# Side-chain changes in a nanobody against a YbaB/EbfC family protein

The starting design is a nanobody (VHH) that sits across a strand and the neighbouring helices of its target, a YbaB/EbfC DNA-binding family protein from Actinoplanes. All structures and binding effects described here are computed predictions, not laboratory measurements.

Target sequence: MTETADRVANQALRNDLEDVYGRYEELRSGVDELQRSIATMRVSAASPDGAVHATVNADGDLIGLRLDQHACREWNVDTLARVIVETVQHASAGKHRQVEHLVTTHRPPDEAAAA

Starting design: QVQLVESGGALVQPGGSLRLSCAASGFTFSIYLDSWYRQAPGKEREWVAAITSVGGSTSYEDSVKGRFTISRDDARNTVYLQMNSLKPEDTAVYYCARLELRGRSGTEYWGQGTQVTVSS

A model of the two together, with the target as the first chain:
């Protein structure tokens, strides 16, 4: 009697713990996916004439810079420097918006089901 | 102090190959554009090739595309110009230049040049 009741109570506790762990794993997986998406984010912008392309990561670090032949050949250094900085700033602005979009569209499974 | 030093210029026969080096020292900023320029006697200096420090993107003047290759060795702080299928019209003093991109401005530095002569 007591041993059987203890076995039933232990099984119910194990089932409850398994349910809690299952919900924890779903939440953790969702957070891990969001973190990975941000960690691999790359946002690019181009100058109005397409001669400069800049790519930034989620931290705003410049990770790619491409210059067309005519910018390298024909532009003076002041023009080239200014256009590069402006293009990087555009990419960074786009990065801020993309991070905001990722965060607001990612929802935990419980919240998605409740909606 | 910052310095760019070119080397590797030589006399070479048409169709030959040559590799120029540009050793950079004293530079501490990580965003820059390295370029090769050349100047033939009696002509204006002209751009030849460029490579970005971020991403390593390359650009070439049309007359050297497919024959010249710009590359960089970050460990040695050295930029190279591999020149293949050399022609007499490639005869010039070759200069390397670095455009540092600090904030909203750029500072351009030049080497003293190395002579390349392509002749029979």
């Amino acid at each position: 009697m007591t041993e059987t009741a203890d076995r039933v109570a232990n099984q119910a506790l194990r089932n409850d713990l398994e349910d809690v762990y299952g919900r924890y794993e779903e939440l953790r997986s969702g957070v891990d996916e969001l973190q990975r998406s941000i960690a691999t984010m790359r946002v690019s912008a181009a100058s109005p004439d397409g001669a400069v392309h800049a790519t930034v990561n989620a931290d705003g670090d410049l990770i790619g810079l491409r210059l067309d032949q005519h910018a390298c050949r024909e532009w003076n250094v002041d023009t080239l420097a200014r256009v590069i900085v402006e293009t990087v700033q555009h990419a960074s602005a786009g990065k801020h918006r993309q991070v905001e979009h990722l965060v607001t569209t990612h929802r935990p499974p419980d919240e998605a089901a409740a909606a | 102090q910052v310095q760019l030093v070119e080397s590797g210029g030589a006399l070479v026969q048409p169709g030959g190959s040559l590799r120029l080096s540009c050793a950079a020292s004293g530079f501490t900023f990580s965003i820059y554009l390295d370029s090769w320029y050349r100047q033939a006697p009696g002509k204006e200096r002209e751009w030849v090739a460029a490579i970005t420090s971020v991403g390593g993107s390359t650009s070439y003047e049309d007359s050297v595309k497919g024959r010249f290759t710009i590359s960089r060795d970050d460990a040695r702080n050295t930029v190279y110009l591999q020149m293949n299928s050399l022609k007499p019209e490639d005869t010039a003093v070759y200069y390397c230049a670095r455009l540092e991109l600090r904030g909203r401005s750029g500072t351009e530095y030049w080497g003293q040049g190395t002579q390349v002569t392509v002749s029979s």

Residues are numbered sequentially along each chain, not by an antibody scheme. The binder's CDR2 lies along the target strand from I63 to L67, with CDR1 touching target L62 and L67. CDR3 rests on the helix bearing target V77, L80, A81 and I84, while framework residues meet target Q69, C72 and R73. Each step changes the parent, meaning the best design so far, and is compared with it.

## Step 1: L33I

Q: Could you tell me whether L33I improves this binder's predicted affinity?

A: Yes, predicted affinity improves. In CDR1, leucine and isoleucine both touch target L67, although binder S59 loses its hydrogen bond to the L67 backbone. Isoleucine branches closer to the main chain and may fit this hydrophobic spot better, but the contacts alone do not explain the gain. L33I is carried forward.

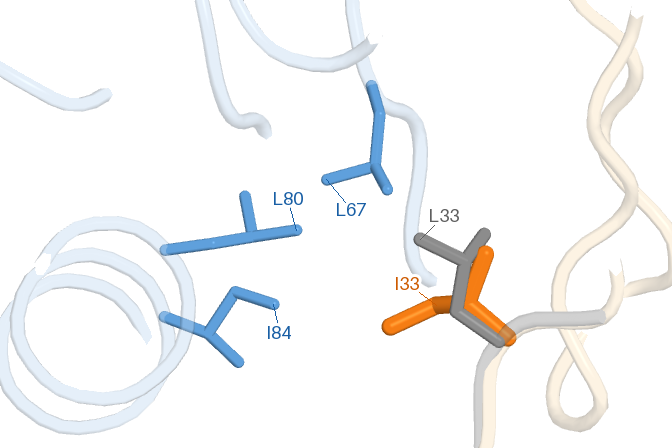
L33I beside target L67, L80 and I84, with the old side chain in gray, the new one in orange and target residues in blue. These views use one predicted model apiece and draw its polar contacts as dashes; a bond that most other predictions lack is treated as absent in the text.

## Step 2: I31W

Q: Would I31W be a step backward for this binder?

A: Yes, predicted binding worsens greatly. I31 in CDR1 rests against target L62, whereas the tryptophan variant cannot be placed reliably on the target. Both side chains are hydrophobic, so the bulk of the indole ring is the likely problem. The parent keeps I31.

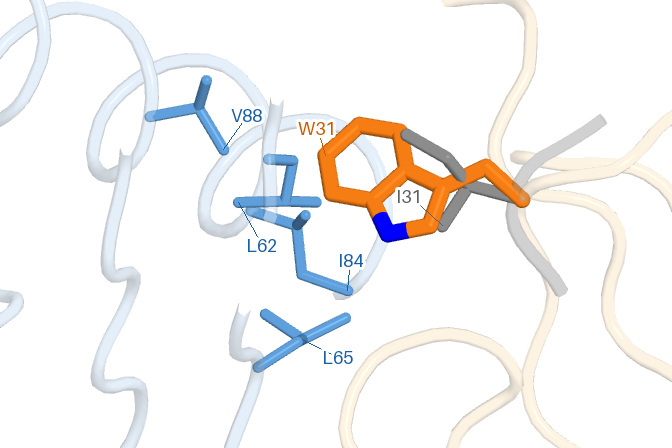
I31W laid onto the parent's pose, with target L62, L65, I84 and V88.

## Step 3: R104F

Q: What is your best estimate: does R104F strengthen, weaken or preserve binding?

A: It strengthens binding, by this prediction. R104 in CDR3 touches target V85 and forms a salt bridge with E86. Phenylalanine gives up the bridge and lies against target R82 and V85, while binder S59 regains its hydrogen bond to the target L67 backbone. A ring covering the helix surface may be worth more here than a charge pair. R104F joins L33I in the parent.

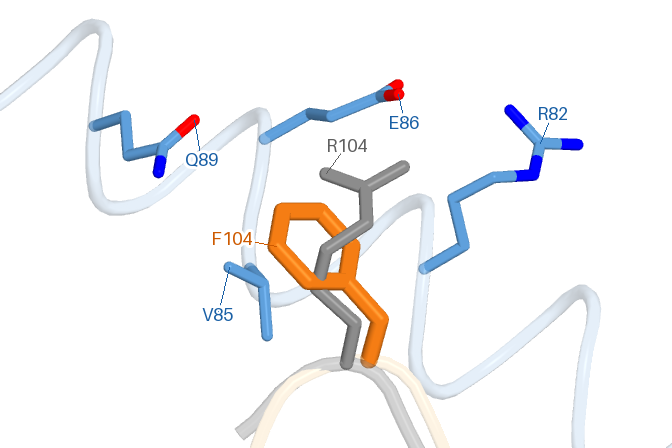
R104F with target R82, V85, E86 and Q89.

## Step 4: L99N

Q: Say we put L99N into the binder. Gain, loss, or no real change in binding?

A: A large predicted loss. L99 in CDR3 contacts target V77 and L80, but asparagine reaches only V77 and the pose shifts. Binder I31 leaves target L62, binder L101 leaves target I84, and binder S59 loses its bond to the target backbone. A shorter, polar side chain probably fails to hold the loop on this hydrophobic patch. L99 stays.

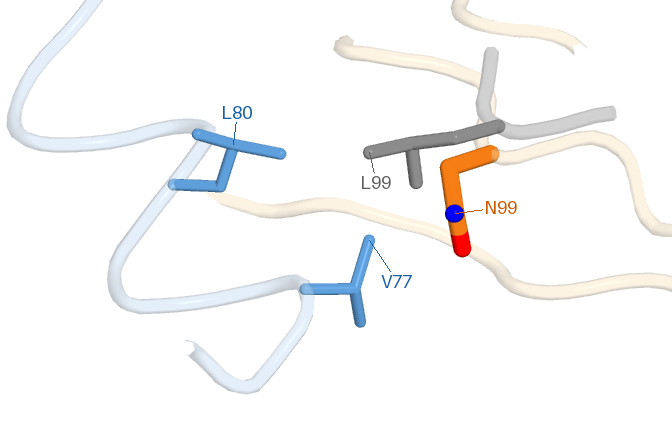
L99N with target V77 and L80.

## Step 5: L99Y

Q: Any binding penalty from L99Y?

A: Yes, a heavy one is predicted. Where leucine sits against target V77 and L80, tyrosine yields no dependable model of the complex. Together with the asparagine result, this suggests that the site needs both leucine's nonpolar character and its moderate size. The change is dropped.

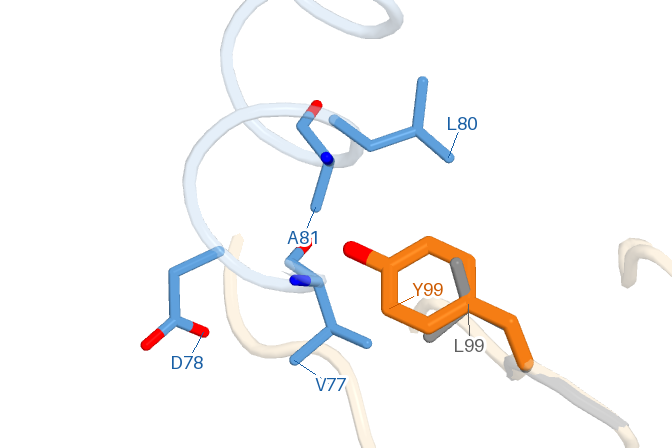
L99Y laid onto the parent's pose, with target V77, D78, L80 and A81.

## Step 6: L101Y

Q: Could you tell me whether L101Y improves affinity for the target?

A: No, predicted affinity drops sharply. L101 in CDR3 nestles against target A81 and I84, and with tyrosine the binder's position becomes uncertain. The small target alanine lets a partner approach the helix closely, which may leave little room for a rigid ring. L101 remains.

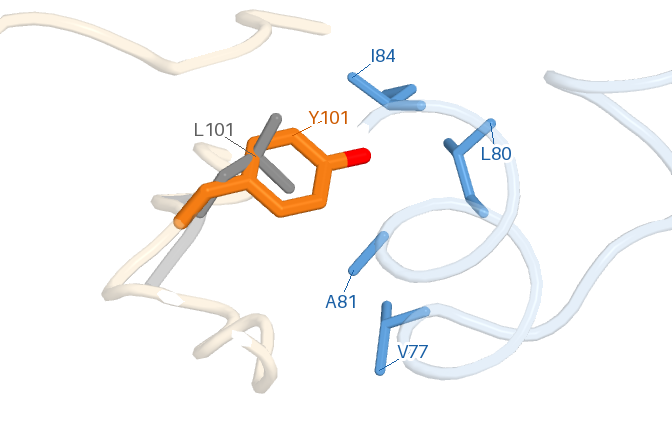
L101Y laid onto the parent's pose, with target V77, L80, A81 and I84.

## Step 7: T52L

Q: Would T52L set this binder back?

A: Yes, modelled binding is far worse. T52 in CDR2 touches target L65 and L67 and hydrogen-bonds to the L65 backbone. Leucine keeps the nonpolar contacts but has no hydroxyl for that bond. The main-chain hydrogen bond between binder V54 and target L65 also disappears, suggesting that threonine helps align CDR2 with the strand. The parent keeps T52.

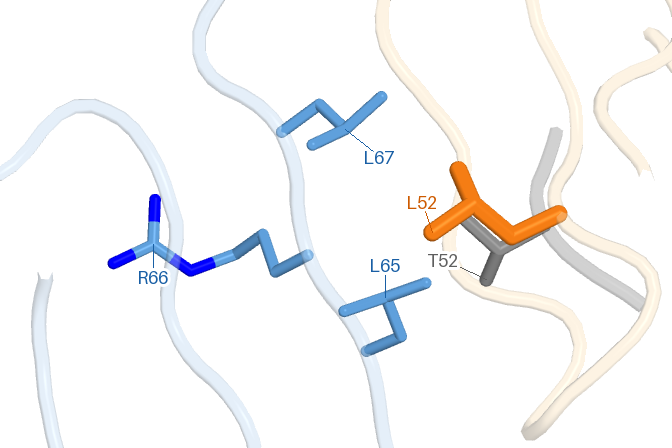
T52L with target L65, R66 and L67.

## Step 8: L101W

Q: By your best estimate, does L101W strengthen, weaken or preserve binding?

A: It weakens binding greatly, by this prediction. Leucine's fit against target A81 and I84 gives way to a complex too uncertain to interpret. Tryptophan offers more hydrophobic surface but, like tyrosine, is probably the wrong size and shape. The change is not kept.

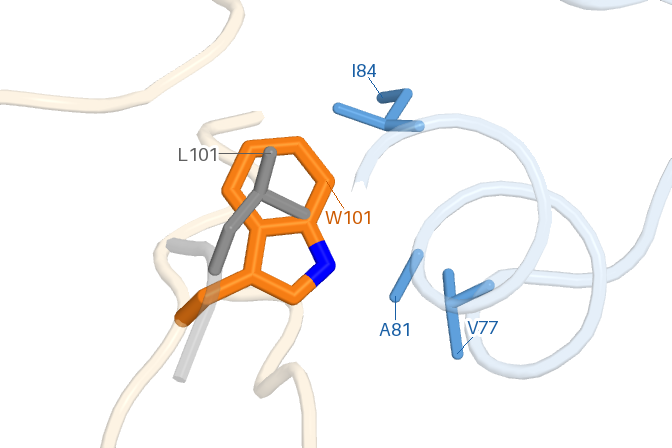
L101W laid onto the parent's pose, with target V77, A81 and I84.

## Step 9: S57M

Q: Say we introduce S57M. Gain, loss, or no real change in binding?

A: A large computed loss. S57 in CDR2 lies against target R66, while the methionine variant finds no convincing placement. A long nonpolar side chain may crowd the strand or suit the charged arginine poorly. S57 stays.

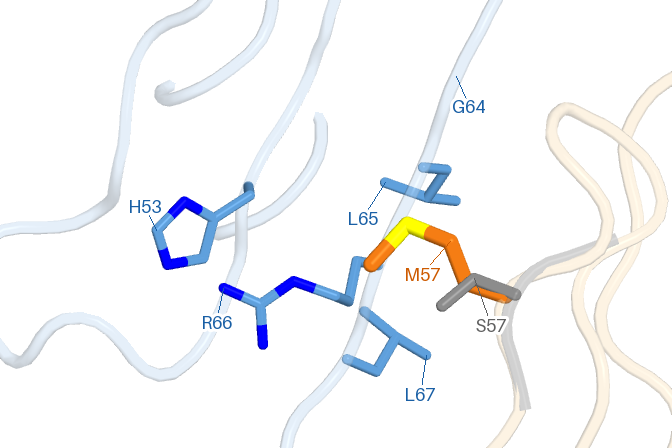
S57M laid onto the parent's pose, with target H53, G64, L65, R66 and L67.

## Step 10: S57L

Q: Any binding penalty from S57L?

A: Yes, a severe predicted penalty. Replacing the serine beside target R66 again leaves the binder without a reliable position. Branched leucine fares as badly as flexible methionine, which points to their shared bulk or hydrophobicity. The parent is unchanged.

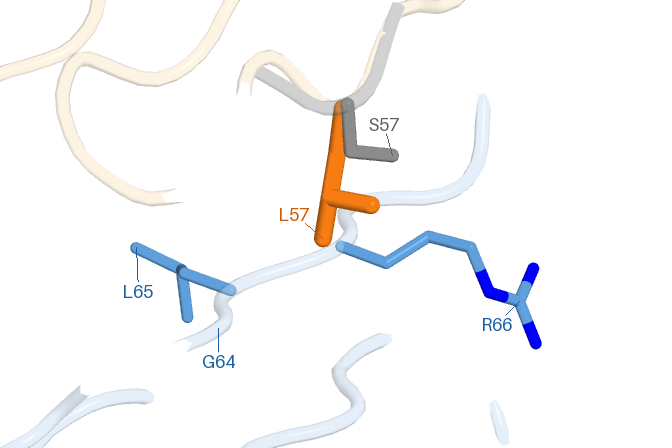
S57L laid onto the parent's pose, with target G64, L65 and R66.

## Step 11: S57D

Q: Could you tell me whether S57D improves this binder's affinity?

A: No, predicted affinity is about steady. Aspartate keeps serine's contact with target R66 and also touches L65, but no salt bridge appears despite the opposite charges. Set beside methionine and leucine, this suggests that the position tolerates short, polar side chains. With no clear gain, the parent keeps S57.

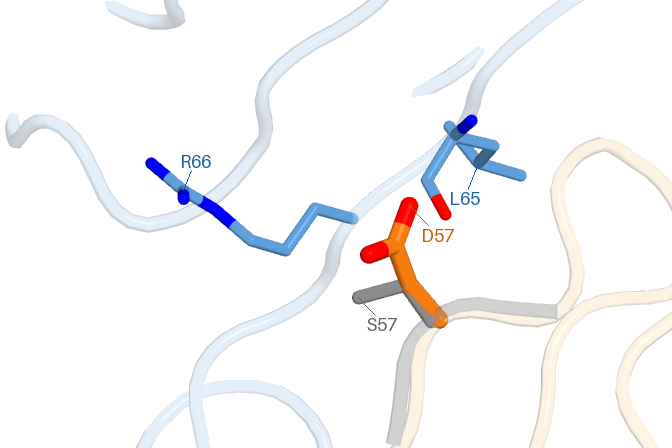
S57D with target L65 and R66.

## Step 12: V54T

Q: Would V54T be a step backward for this binder?

A: Yes, predicted binding worsens sharply. V54 in CDR2 touches target L62, I63 and G64 and makes a main-chain hydrogen bond with L65. Threonine loses only the G64 contact, which seems too little to explain the drop. The side chains are similar in shape, so the cost may come from putting a hydroxyl where a methyl group met nonpolar surface. V54 stays.

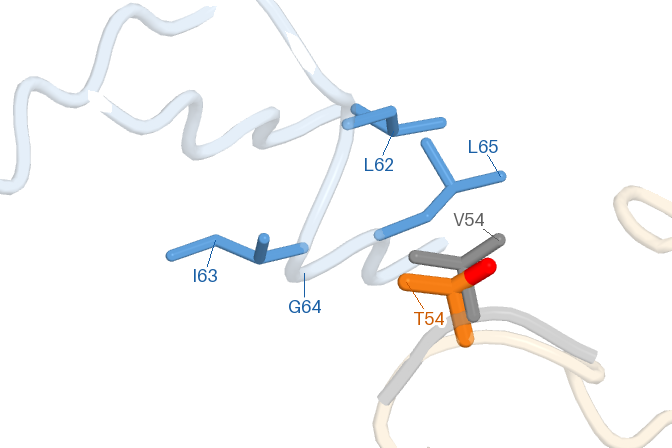
V54T with target L62, I63, G64 and L65.

## Step 13: L101H

Q: What is your best estimate: does L101H strengthen, weaken or preserve binding?

A: It is predicted to weaken binding greatly. With histidine replacing the leucine that meets target A81 and I84, no trustworthy arrangement emerges. Histidine is smaller than tyrosine or tryptophan, so polarity or a flat ring may matter as well as bulk. The change is dropped.

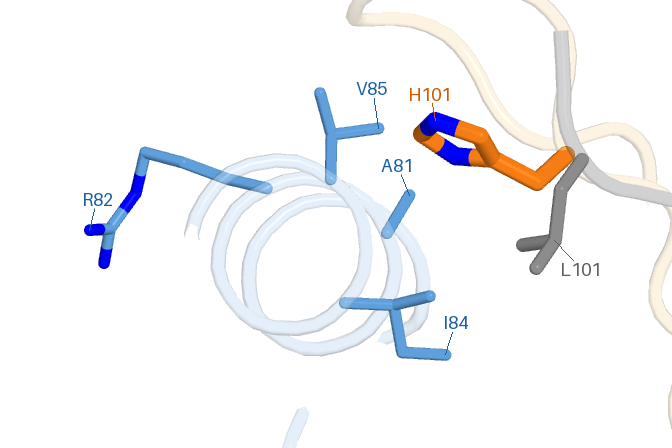
L101H laid onto the parent's pose, with target A81, R82, I84 and V85.

## Step 14: L101Q

Q: Say we build in L101Q. Gain, loss, or no real change in binding?

A: A large predicted loss. Glutamine is flexible and has no ring, yet this variant also cannot be positioned with confidence. Taken together, the substitutions suggest that target A81 and I84 favor a compact aliphatic partner. The parent keeps L101.

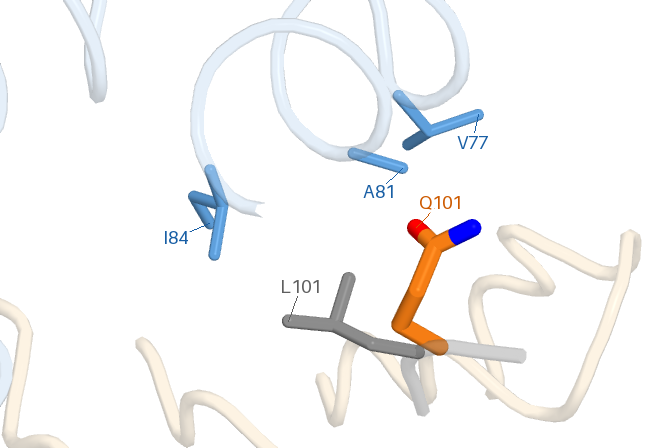
L101Q laid onto the parent's pose, with target V77, A81 and I84.

## Step 15: A50Y

Q: Any binding penalty from A50Y?

A: Yes, a large one is computed. A50 in CDR2 only grazes target C72. Tyrosine lies against target L67 and C72 and hydrogen-bonds to the L67 backbone, and binder I33 now reaches target L65. However, binder T52 loses contact with L67, and binder S59 loses its bond to that residue's backbone. The ring seems to win its contacts by displacing neighbours that fit better. A50 stays.

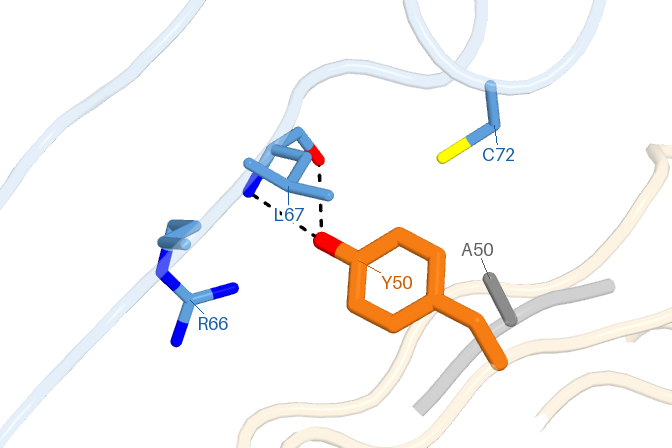
A50Y with target R66, L67 and C72.

## Step 16: E108Q

Q: Could you tell me whether E108Q improves affinity for the target?

A: Yes, predicted affinity improves. Glutamate and glutamine at this CDR3 position both touch target V77, so the contacts do not explain the difference. A neutral amide may be easier to bury beside valine, and it could ease repulsion from the adjacent target D78. E108Q is carried forward.

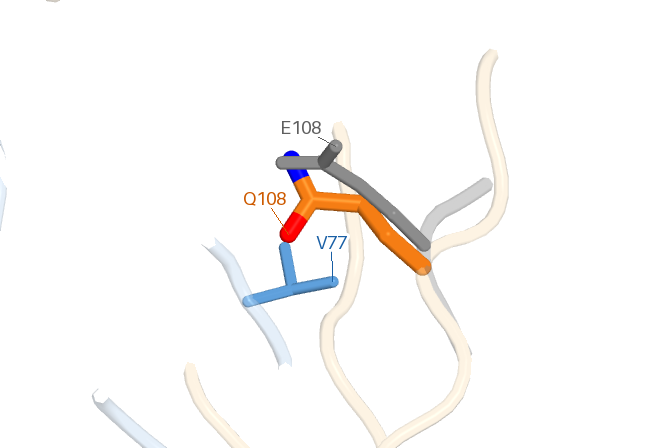
E108Q with target V77.

## The final design: L33I+R104F+E108Q

The best design overall is L33I+R104F+E108Q. It is predicted to bind far better than the start, with moderate confidence in the modelled interface.

Final sequence: QVQLVESGGALVQPGGSLRLSCAASGFTFSIYIDSWYRQAPGKEREWVAAITSVGGSTSYEDSVKGRFTISRDDARNTVYLQMNSLKPEDTAVYYCARLELRGFSGTQYWGQGTQVTVSS

In this model, binder F104 lies against target V85 and Q89, and binder S59 bonds to the backbone of target Q69 instead of L67. A salt bridge that binder E61 makes with target R73 in the starting design no longer appears.

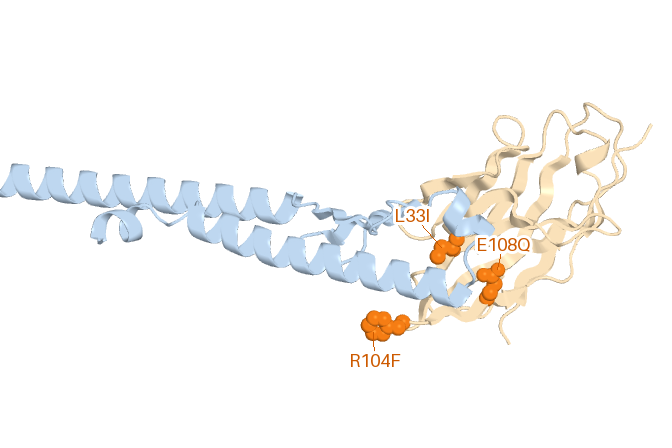
The whole final complex, with the target in pale blue, the binder in pale orange and the side chains of L33I+R104F+E108Q as orange spheres.

## What this target wants from a binder

On the target helix running from V77 to Q89, the predictions favor leucines at binder positions 99 and 101, phenylalanine over arginine at 104, and neutral glutamine over glutamate at 108.

Along the target stretch from L62 to L67, they favor isoleucines at binder positions 31 and 33, a small residue at 50, a hydrogen-bonding threonine at 52, a nonpolar valine at 54 and a short, polar side chain at 57. Binder W47, S59 and D62 complete the modelled interface around target Q69, though no step varies them.

The predictions argue against bulky rings at binder positions 31, 50, 99 and 101, polar replacements at 54, 99 and 101, larger hydrophobic residues at 57, and trading the hydroxyl at 52 for nonpolar bulk. Overall, they favor side chains that fit the available space and preserve CDR2's hold on the target strand, even over ones that make additional contacts.